A minibinder against ribosomal protein uL29

The surface that the binder covered on uL29, a large ribosomal subunit protein from the Patescibacteria group, was helical, with alanines and larger nonpolar side chains set among arginines and other polar residues. The 87-residue binder met it with its second and third helices.

Target sequence: MKRKDTLKELRAKSAEALVRERATLATHLRDLAFKLSSNQLKDVRKVREAKTRLARVNAVLAEKATA

Starting binder: DEEEEEEEEEEEDLSDEERRRQIARQLKVTLDWLKFIRRNYKFYVSIAKLGKSKKLRALLREEAKEAIKQYKSFKKFAKKLEKELAQ

This is the structural model for those sequences.
């Protein structure tokens, strides 16, 4: 259920829910980027994880939009 | 009348050069963030053109409007940092 089926999990969500999650992820990425630039972020893996999830959300939204 | 020692000439142990490097780092991140906002705007607009649902299109257009608002805000911040760096 964890990492291999992330796309399956996202595909189960409505397009509306994915748009809301994308907005939240974008805000989270902003906060991480500025923390990193001011040396306030200890775990840089969080940036890559958030970017990866954002890319997957984008892909599923594109799938649903073209449906 | 008084010769004050202007307590701020040596702001918190940072040399002038170190302070400028910090501002430059903030400026770089801000400029990269402006590029990211522009990508978000383009994404929302492109998906809205493909969307068949009126509700989905409205949500995406609202997010695009928010992206424009944030772009303007961070552009002002970038200009402020550029001005500080030039001094």
């Amino acid at each position: 259920m964890k990492r291999k089926d992330t796309l399956k999990e996202l595909r189960a969500k409505s397009a509306e829910a994915l748009v809301r999650e994308r907005a939240t992820l974008a805000t989270h990425l902003r906060d991480l980027a500025f923390k990193l630039s001011s040396n306030q972020l200890k775990d840089v893996r969080k940036v890559r994880e958030a970017k990866t999830r954002l890319a997957r959300v984008n892909a599923v939204l594109a799938e649903k939009a073209t449906a | 009348d008084e010769e004050e020692e202007e307590e701020e000439e040596e702001e918190e142990d940072l040399s002038d050069e170190e302070r400028r490097r910090q501002i430059a780092r903030q400026l770089k991140v801000t400029l990269d963030w402006l590029k990211f906002i522009r990508r978000n705007y383009k994404f929302y607009v492109s998906i809205a053109k493909l969307g068949k649902s009126k509700k989905l299109r409205a949500l995406l257009r609202e997010e695009a409007k928010e992206a424009i608002k944030q772009y303007k805000s961070f552009k002002k911040f970038a200009k402020k940092l550029e001005k500080e760096l030039a001094q």

All structures and changes in binding here were computed, not measured. Each step made swaps in the parent, the best binder up to that point, and was compared with it.

Step 1. With V29R+L60K+F74Y, binding was expected to fall far below the parent's. In the parent, V29 on helix 2 had rested against target A33, F34 and S37, while on helix 3, L60 had met target V19 and F74 had met target R30 and F34. The variant could not be placed reliably and was dropped. Two new charges at largely nonpolar contacts were a plausible cause, but no swap was tested alone.

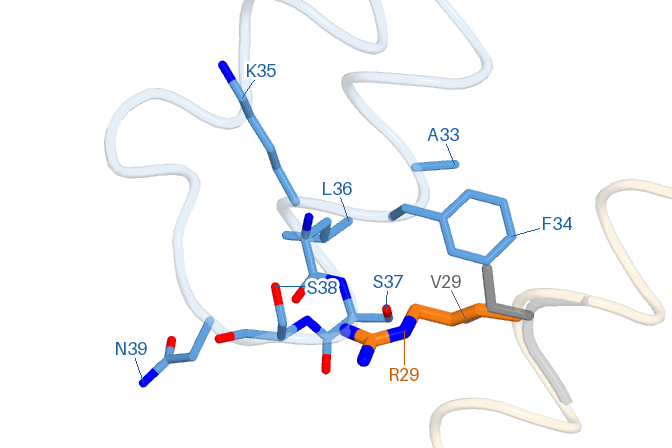
V29R laid onto the parent's pose near target A33, F34 and S37, with the old side chain gray, the new one orange and target residues blue. In every panel, a dashed line is a polar contact in that particular model; the text counts only contacts that most of the models share.

Step 2. Predicted binding with V29T improved. Threonine kept valine's contacts with target A33, F34 and S37. It has nearly the same branched shape, and its hydroxyl may have suited a site bordered by serine, although no new hydrogen bond was seen. This variant became the parent.

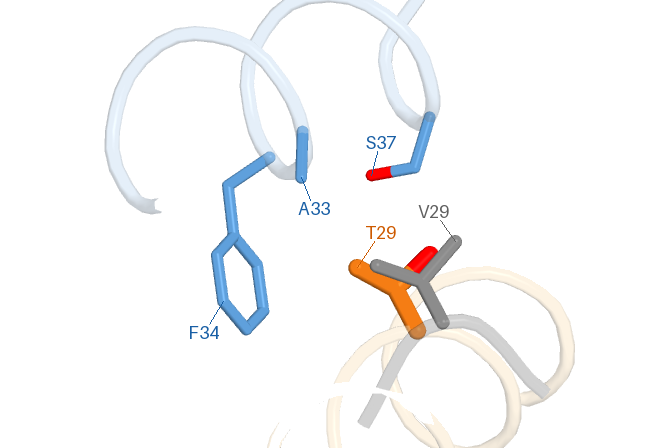
V29T with target A33, F34 and S37.

Step 3. For F77R, the computed binding moved in neither direction. Binder F77, on helix 3, had made no consistent contact, and arginine only grazed target F34. The position seemed too peripheral to matter, and the parent was retained.

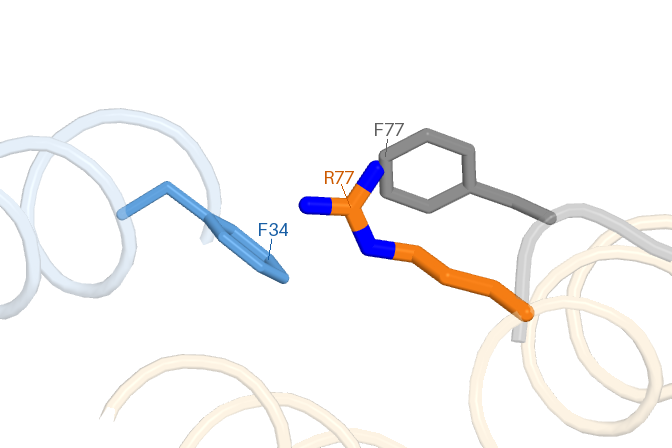
F77R with target F34.

Step 4. The modeled complex suggested that R57K+L60V tightened binding. Both sites lay on helix 3, where position 57 made no lasting contact as either residue and the shorter V60 still met target V19. On helix 2, I47 gained contacts with target L61 and A65, and L50 with target T66. A smaller residue at 60 may have let the helices settle closer, but the swaps were not separated. Both were carried forward.

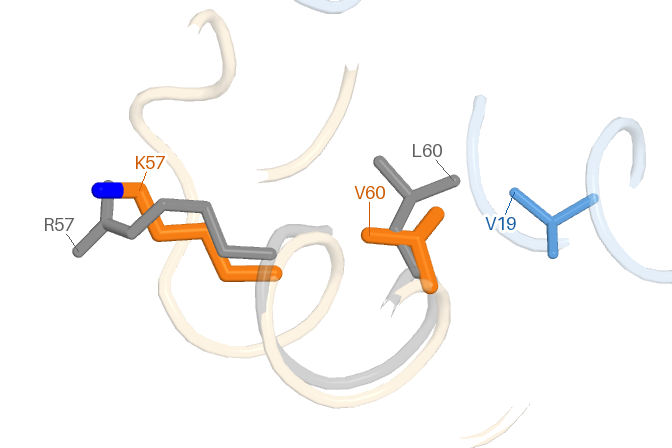
R57K+L60V with target V19.

Step 5. After L56H+L59F, the binder likely bound much more loosely. The two helix 3 leucines had lain against target A15 and E16, respectively. The variant had no dependable pose, perhaps because rigid rings fitted poorly against this part of the target helix, and it was discarded.

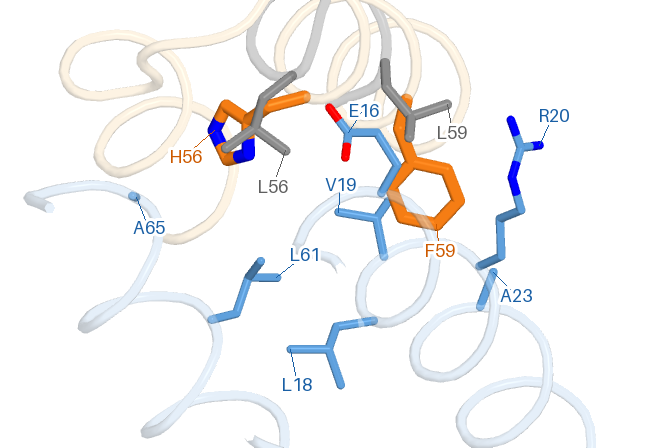
L56H+L59F laid onto the parent's pose near target A15's neighbors E16, V19 and R20.

Step 6. Introducing F43M was predicted to weaken binding sharply. Binder F43, on helix 2, had spanned target R22, N58 and L61, whereas methionine missed N58. Binder W33, Y44 and L50 also lost packing against target F34, R22 and T66, respectively, although L56 and L59 picked up target E16 and R20. This single swap suggested that the broad, rigid ring steadied the wider interface. F43 stayed.

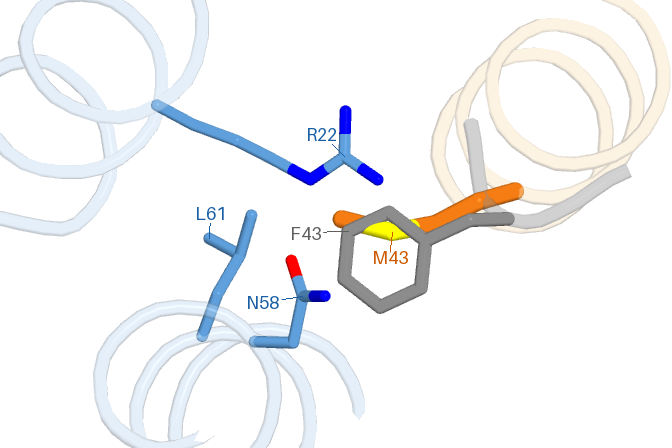
F43M with target R22, N58 and L61.

Step 7. With T29D+L56Q, a large drop in binding was expected. Binder T29 had sat against target A33, F34 and S37, and L56 against target A15. No reliable pose emerged, so the parent stood. Burying a carboxylate or an amide is costly without hydrogen-bonding partners, and either swap could have been responsible.

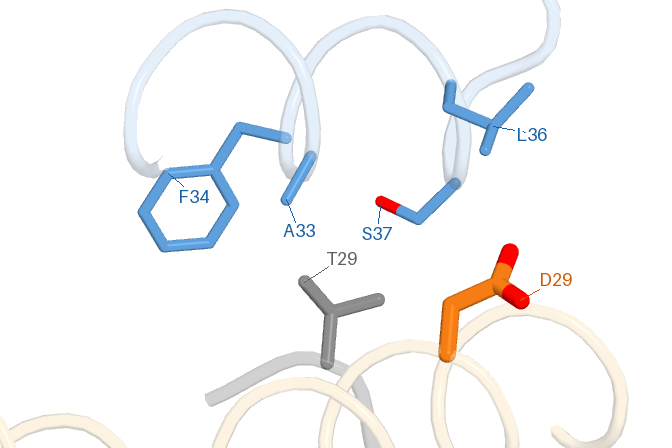
T29D with target A33, F34 and S37.

Step 8. Modeled binding with R25Q+T30S+L59A worsened. On helix 2, R25 had hydrogen-bonded to the backbone of target S37, whereas glutamine merely leaned on that residue. Binder position 30 brushed target F34 before and after. L59A traded target E16 for V19, and binder W33 lost target F34. The missing hydrogen bond was one possible cause, and the swaps were not kept.

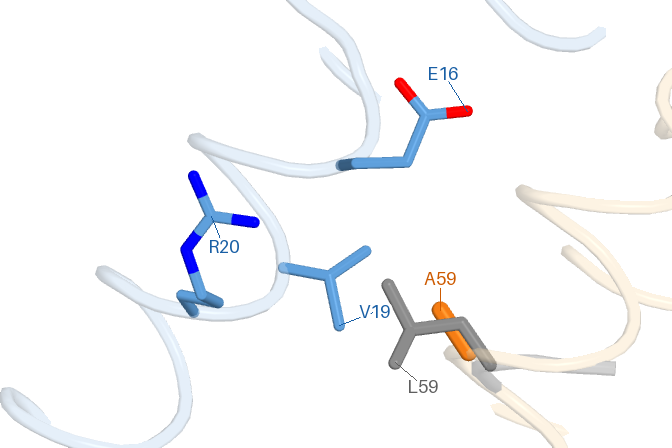
L59A with target E16, V19 and R20.

Step 9. L59A+E63Q left predicted binding level. Alanine again met target V19 instead of E16, and position 63 on helix 3 skimmed target V19 and A23 as either residue. Unless E63Q compensated for it, L59A was tolerable, which pointed to R25Q or T30S as the trouble in step 8. The parent was unchanged.

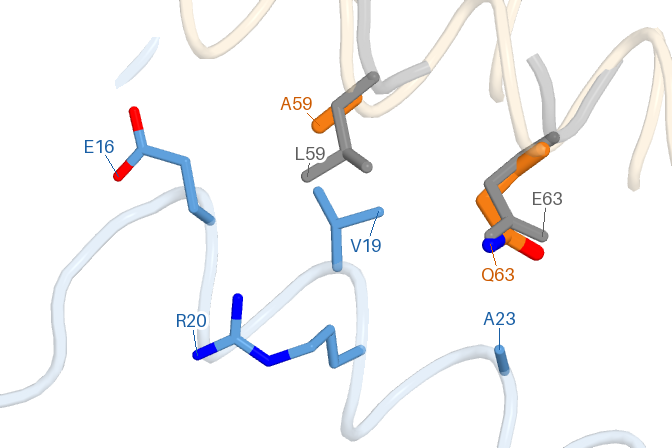
L59A+E63Q with target E16, V19, R20 and A23.

Step 10. The model suggested that F77R, tried on the newer parent, did not change binding. This time both phenylalanine and arginine made marginal contact with target F34, again consistent with a tolerant position at the rim. The swap was not adopted.

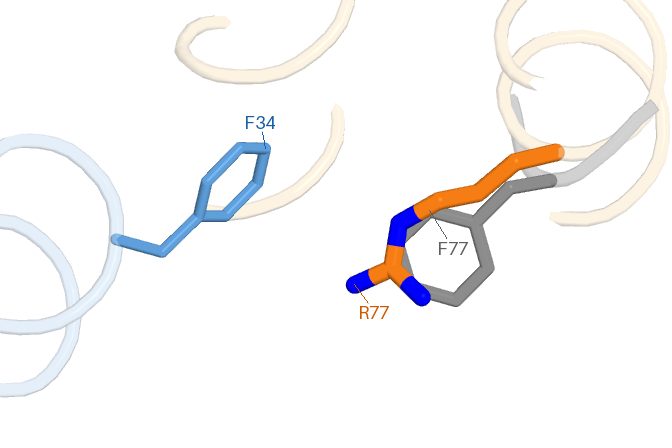
F77R with target F34.

Step 11. After F36M+L50I+L59Y, the binder was predicted to hold on far more loosely. On helix 2, F36 had covered target A26 and L54, and L50 had met target T66, while L59 on helix 3 had touched target E16. The variant could not be positioned with confidence and was set aside. As in step 5, it had a ring at 59, but losing the ring at 36 could equally have mattered.

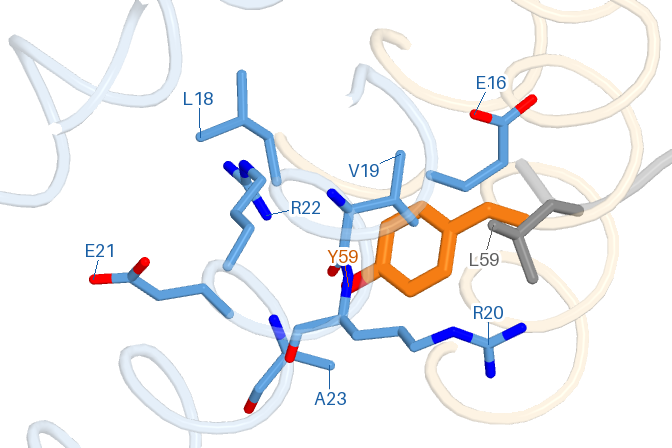
L59Y laid onto the parent's pose near target E16, V19, R20 and A23.

Step 12. Introducing Y44S weakened computed binding. Binder Y44, on helix 2, had both packed against and hydrogen-bonded to target R22, which serine scarcely reached. Binder I47 also lost target L61. Binder E63 gained a salt bridge to target R22 and contact with V19, and binder F36 reached target L29, but these apparently could not replace tyrosine's combination of ring and hydroxyl. Y44 stayed.

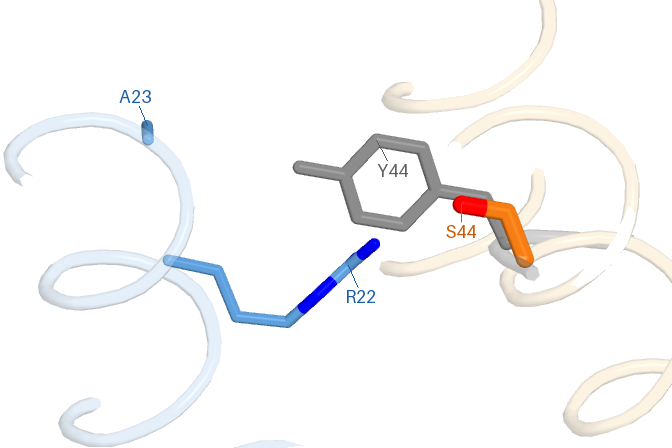
Y44S with target R22 and A23.

Step 13. With I47M+L50F+L56I, binding was expected to decrease greatly. At binder position 47, methionine kept target L61 but lost A65, and phenylalanine at 50 lost leucine's hold on target T66. Binder I56 still met target A15, while W33 lost target F34. The reshaped end of helix 2 seemed to fit poorly, though no single swap could be blamed. None was kept.

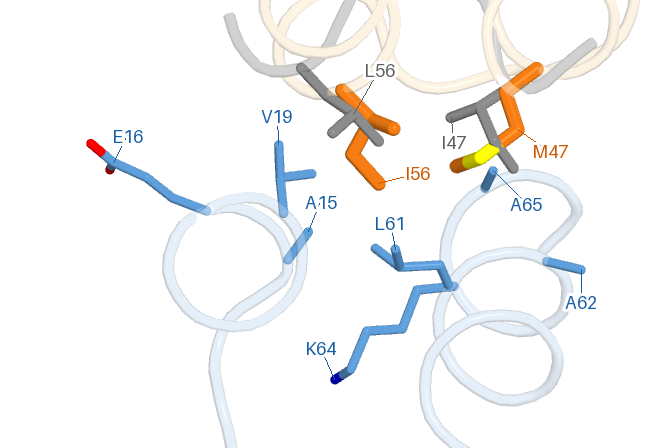
I47M+L56I with target A15, L61, A62 and A65.

Step 14. Predicted binding with T29Y+N40D+I47A worsened severely. Along helix 2, T29 had fitted against target A33, F34 and S37, N40 had hydrogen-bonded to target R22, and I47 had met target L61 and A65. Aspartate might in principle pair with arginine, but with added bulk at 29 and less at 47, no credible pose remained to show it. The parent stood.

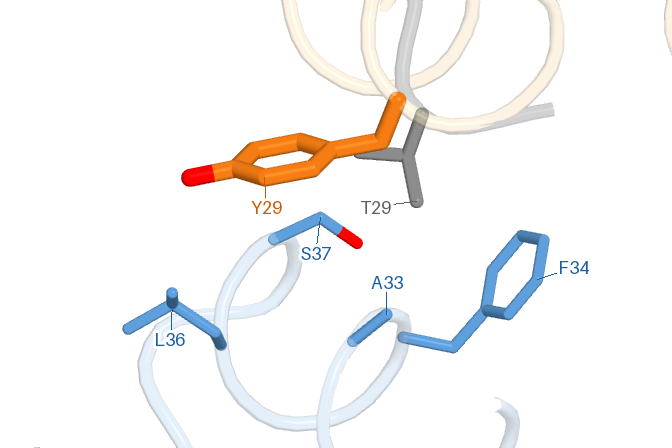
T29Y laid onto the parent's pose near target A33, F34 and S37.

Step 15. For Q26M+W33V+L59M, the computed trend in binding was upward. On helix 2, M26 packed against target F34, which glutamine had only brushed. Binder V33 kept tryptophan's contacts with target R30 and F34 but gave up L29, which binder F36 took over. On helix 3, M59 added target V19 to E16. Flexible methionines and less bulk at 33 may have given a closer fit, though their shares were unknown. All three entered the parent.

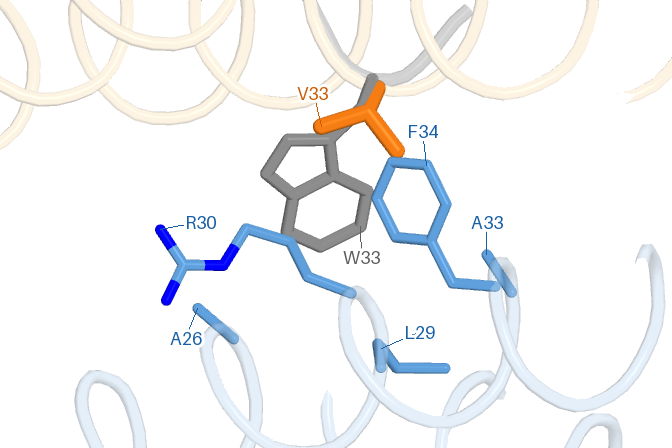
W33V with target L29, R30, A33 and F34.

Step 16. The modeled complex suggested that I47V+L56V left binding about the same. Binder I47 had packed against target A62 and A65, whereas valine only grazed A65. Binder V56 kept target A15 and exchanged A65 for E16, and binder L50 lost target T66. The contacts did not explain why these losses cost so little. The parent was retained.

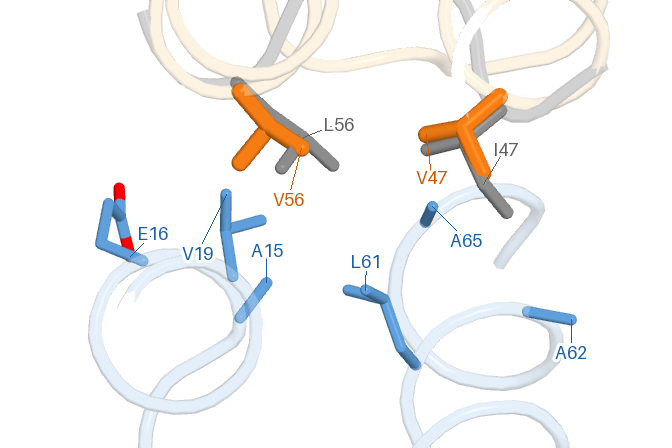
I47V+L56V with target A15, E16, A62 and A65.

The best design overall came from step 15 and carried Q26M+V29T+W33V+R57K+L59M+L60V. It was predicted to bind far better than the starting binder, with a confidently modeled interface.

Final binder: DEEEEEEEEEEEDLSDEERRRQIARMLKTTLDVLKFIRRNYKFYVSIAKLGKSKKLKAMVREEAKEAIKQYKSFKKFAKKLEKELAQ

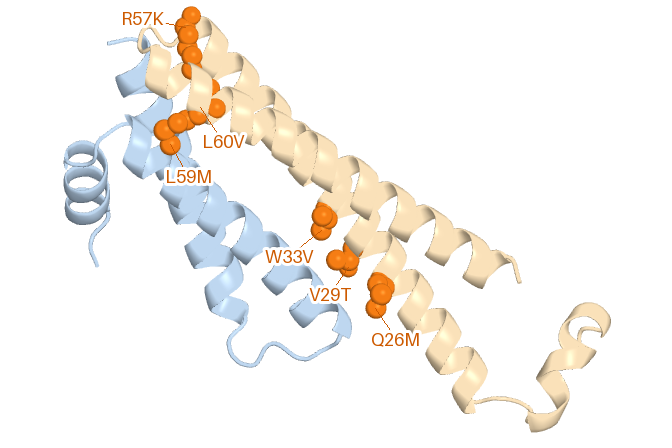
The final complex, with the target pale blue, the binder pale orange and side chains that differ from the start as orange spheres.

The predictions favored aromatic residues around target R22: binder F43, which also reached target N58 and L61, and binder Y44, which joined N40 in hydrogen-bonding to the arginine. Replacing either ring alone was unfavorable. Binder F36 covered target A26, L29 and L54. Around target F34, the favored set was a small, branched threonine at binder position 29, with M26, V33 and F74.

Toward target A15, E16, V19 and A62 to T66, the predictions favored aliphatic side chains: binder I47, L50, L56, M59 and V60, with valines tolerated at 47 and 56 together. Binder position 77 accepted either phenylalanine or arginine. The things to avoid, with less certainty because they appeared only in combined swaps, were charge or bulk at binder position 29, polar residues at 56, rings at 50 or 59, and lysine at 60.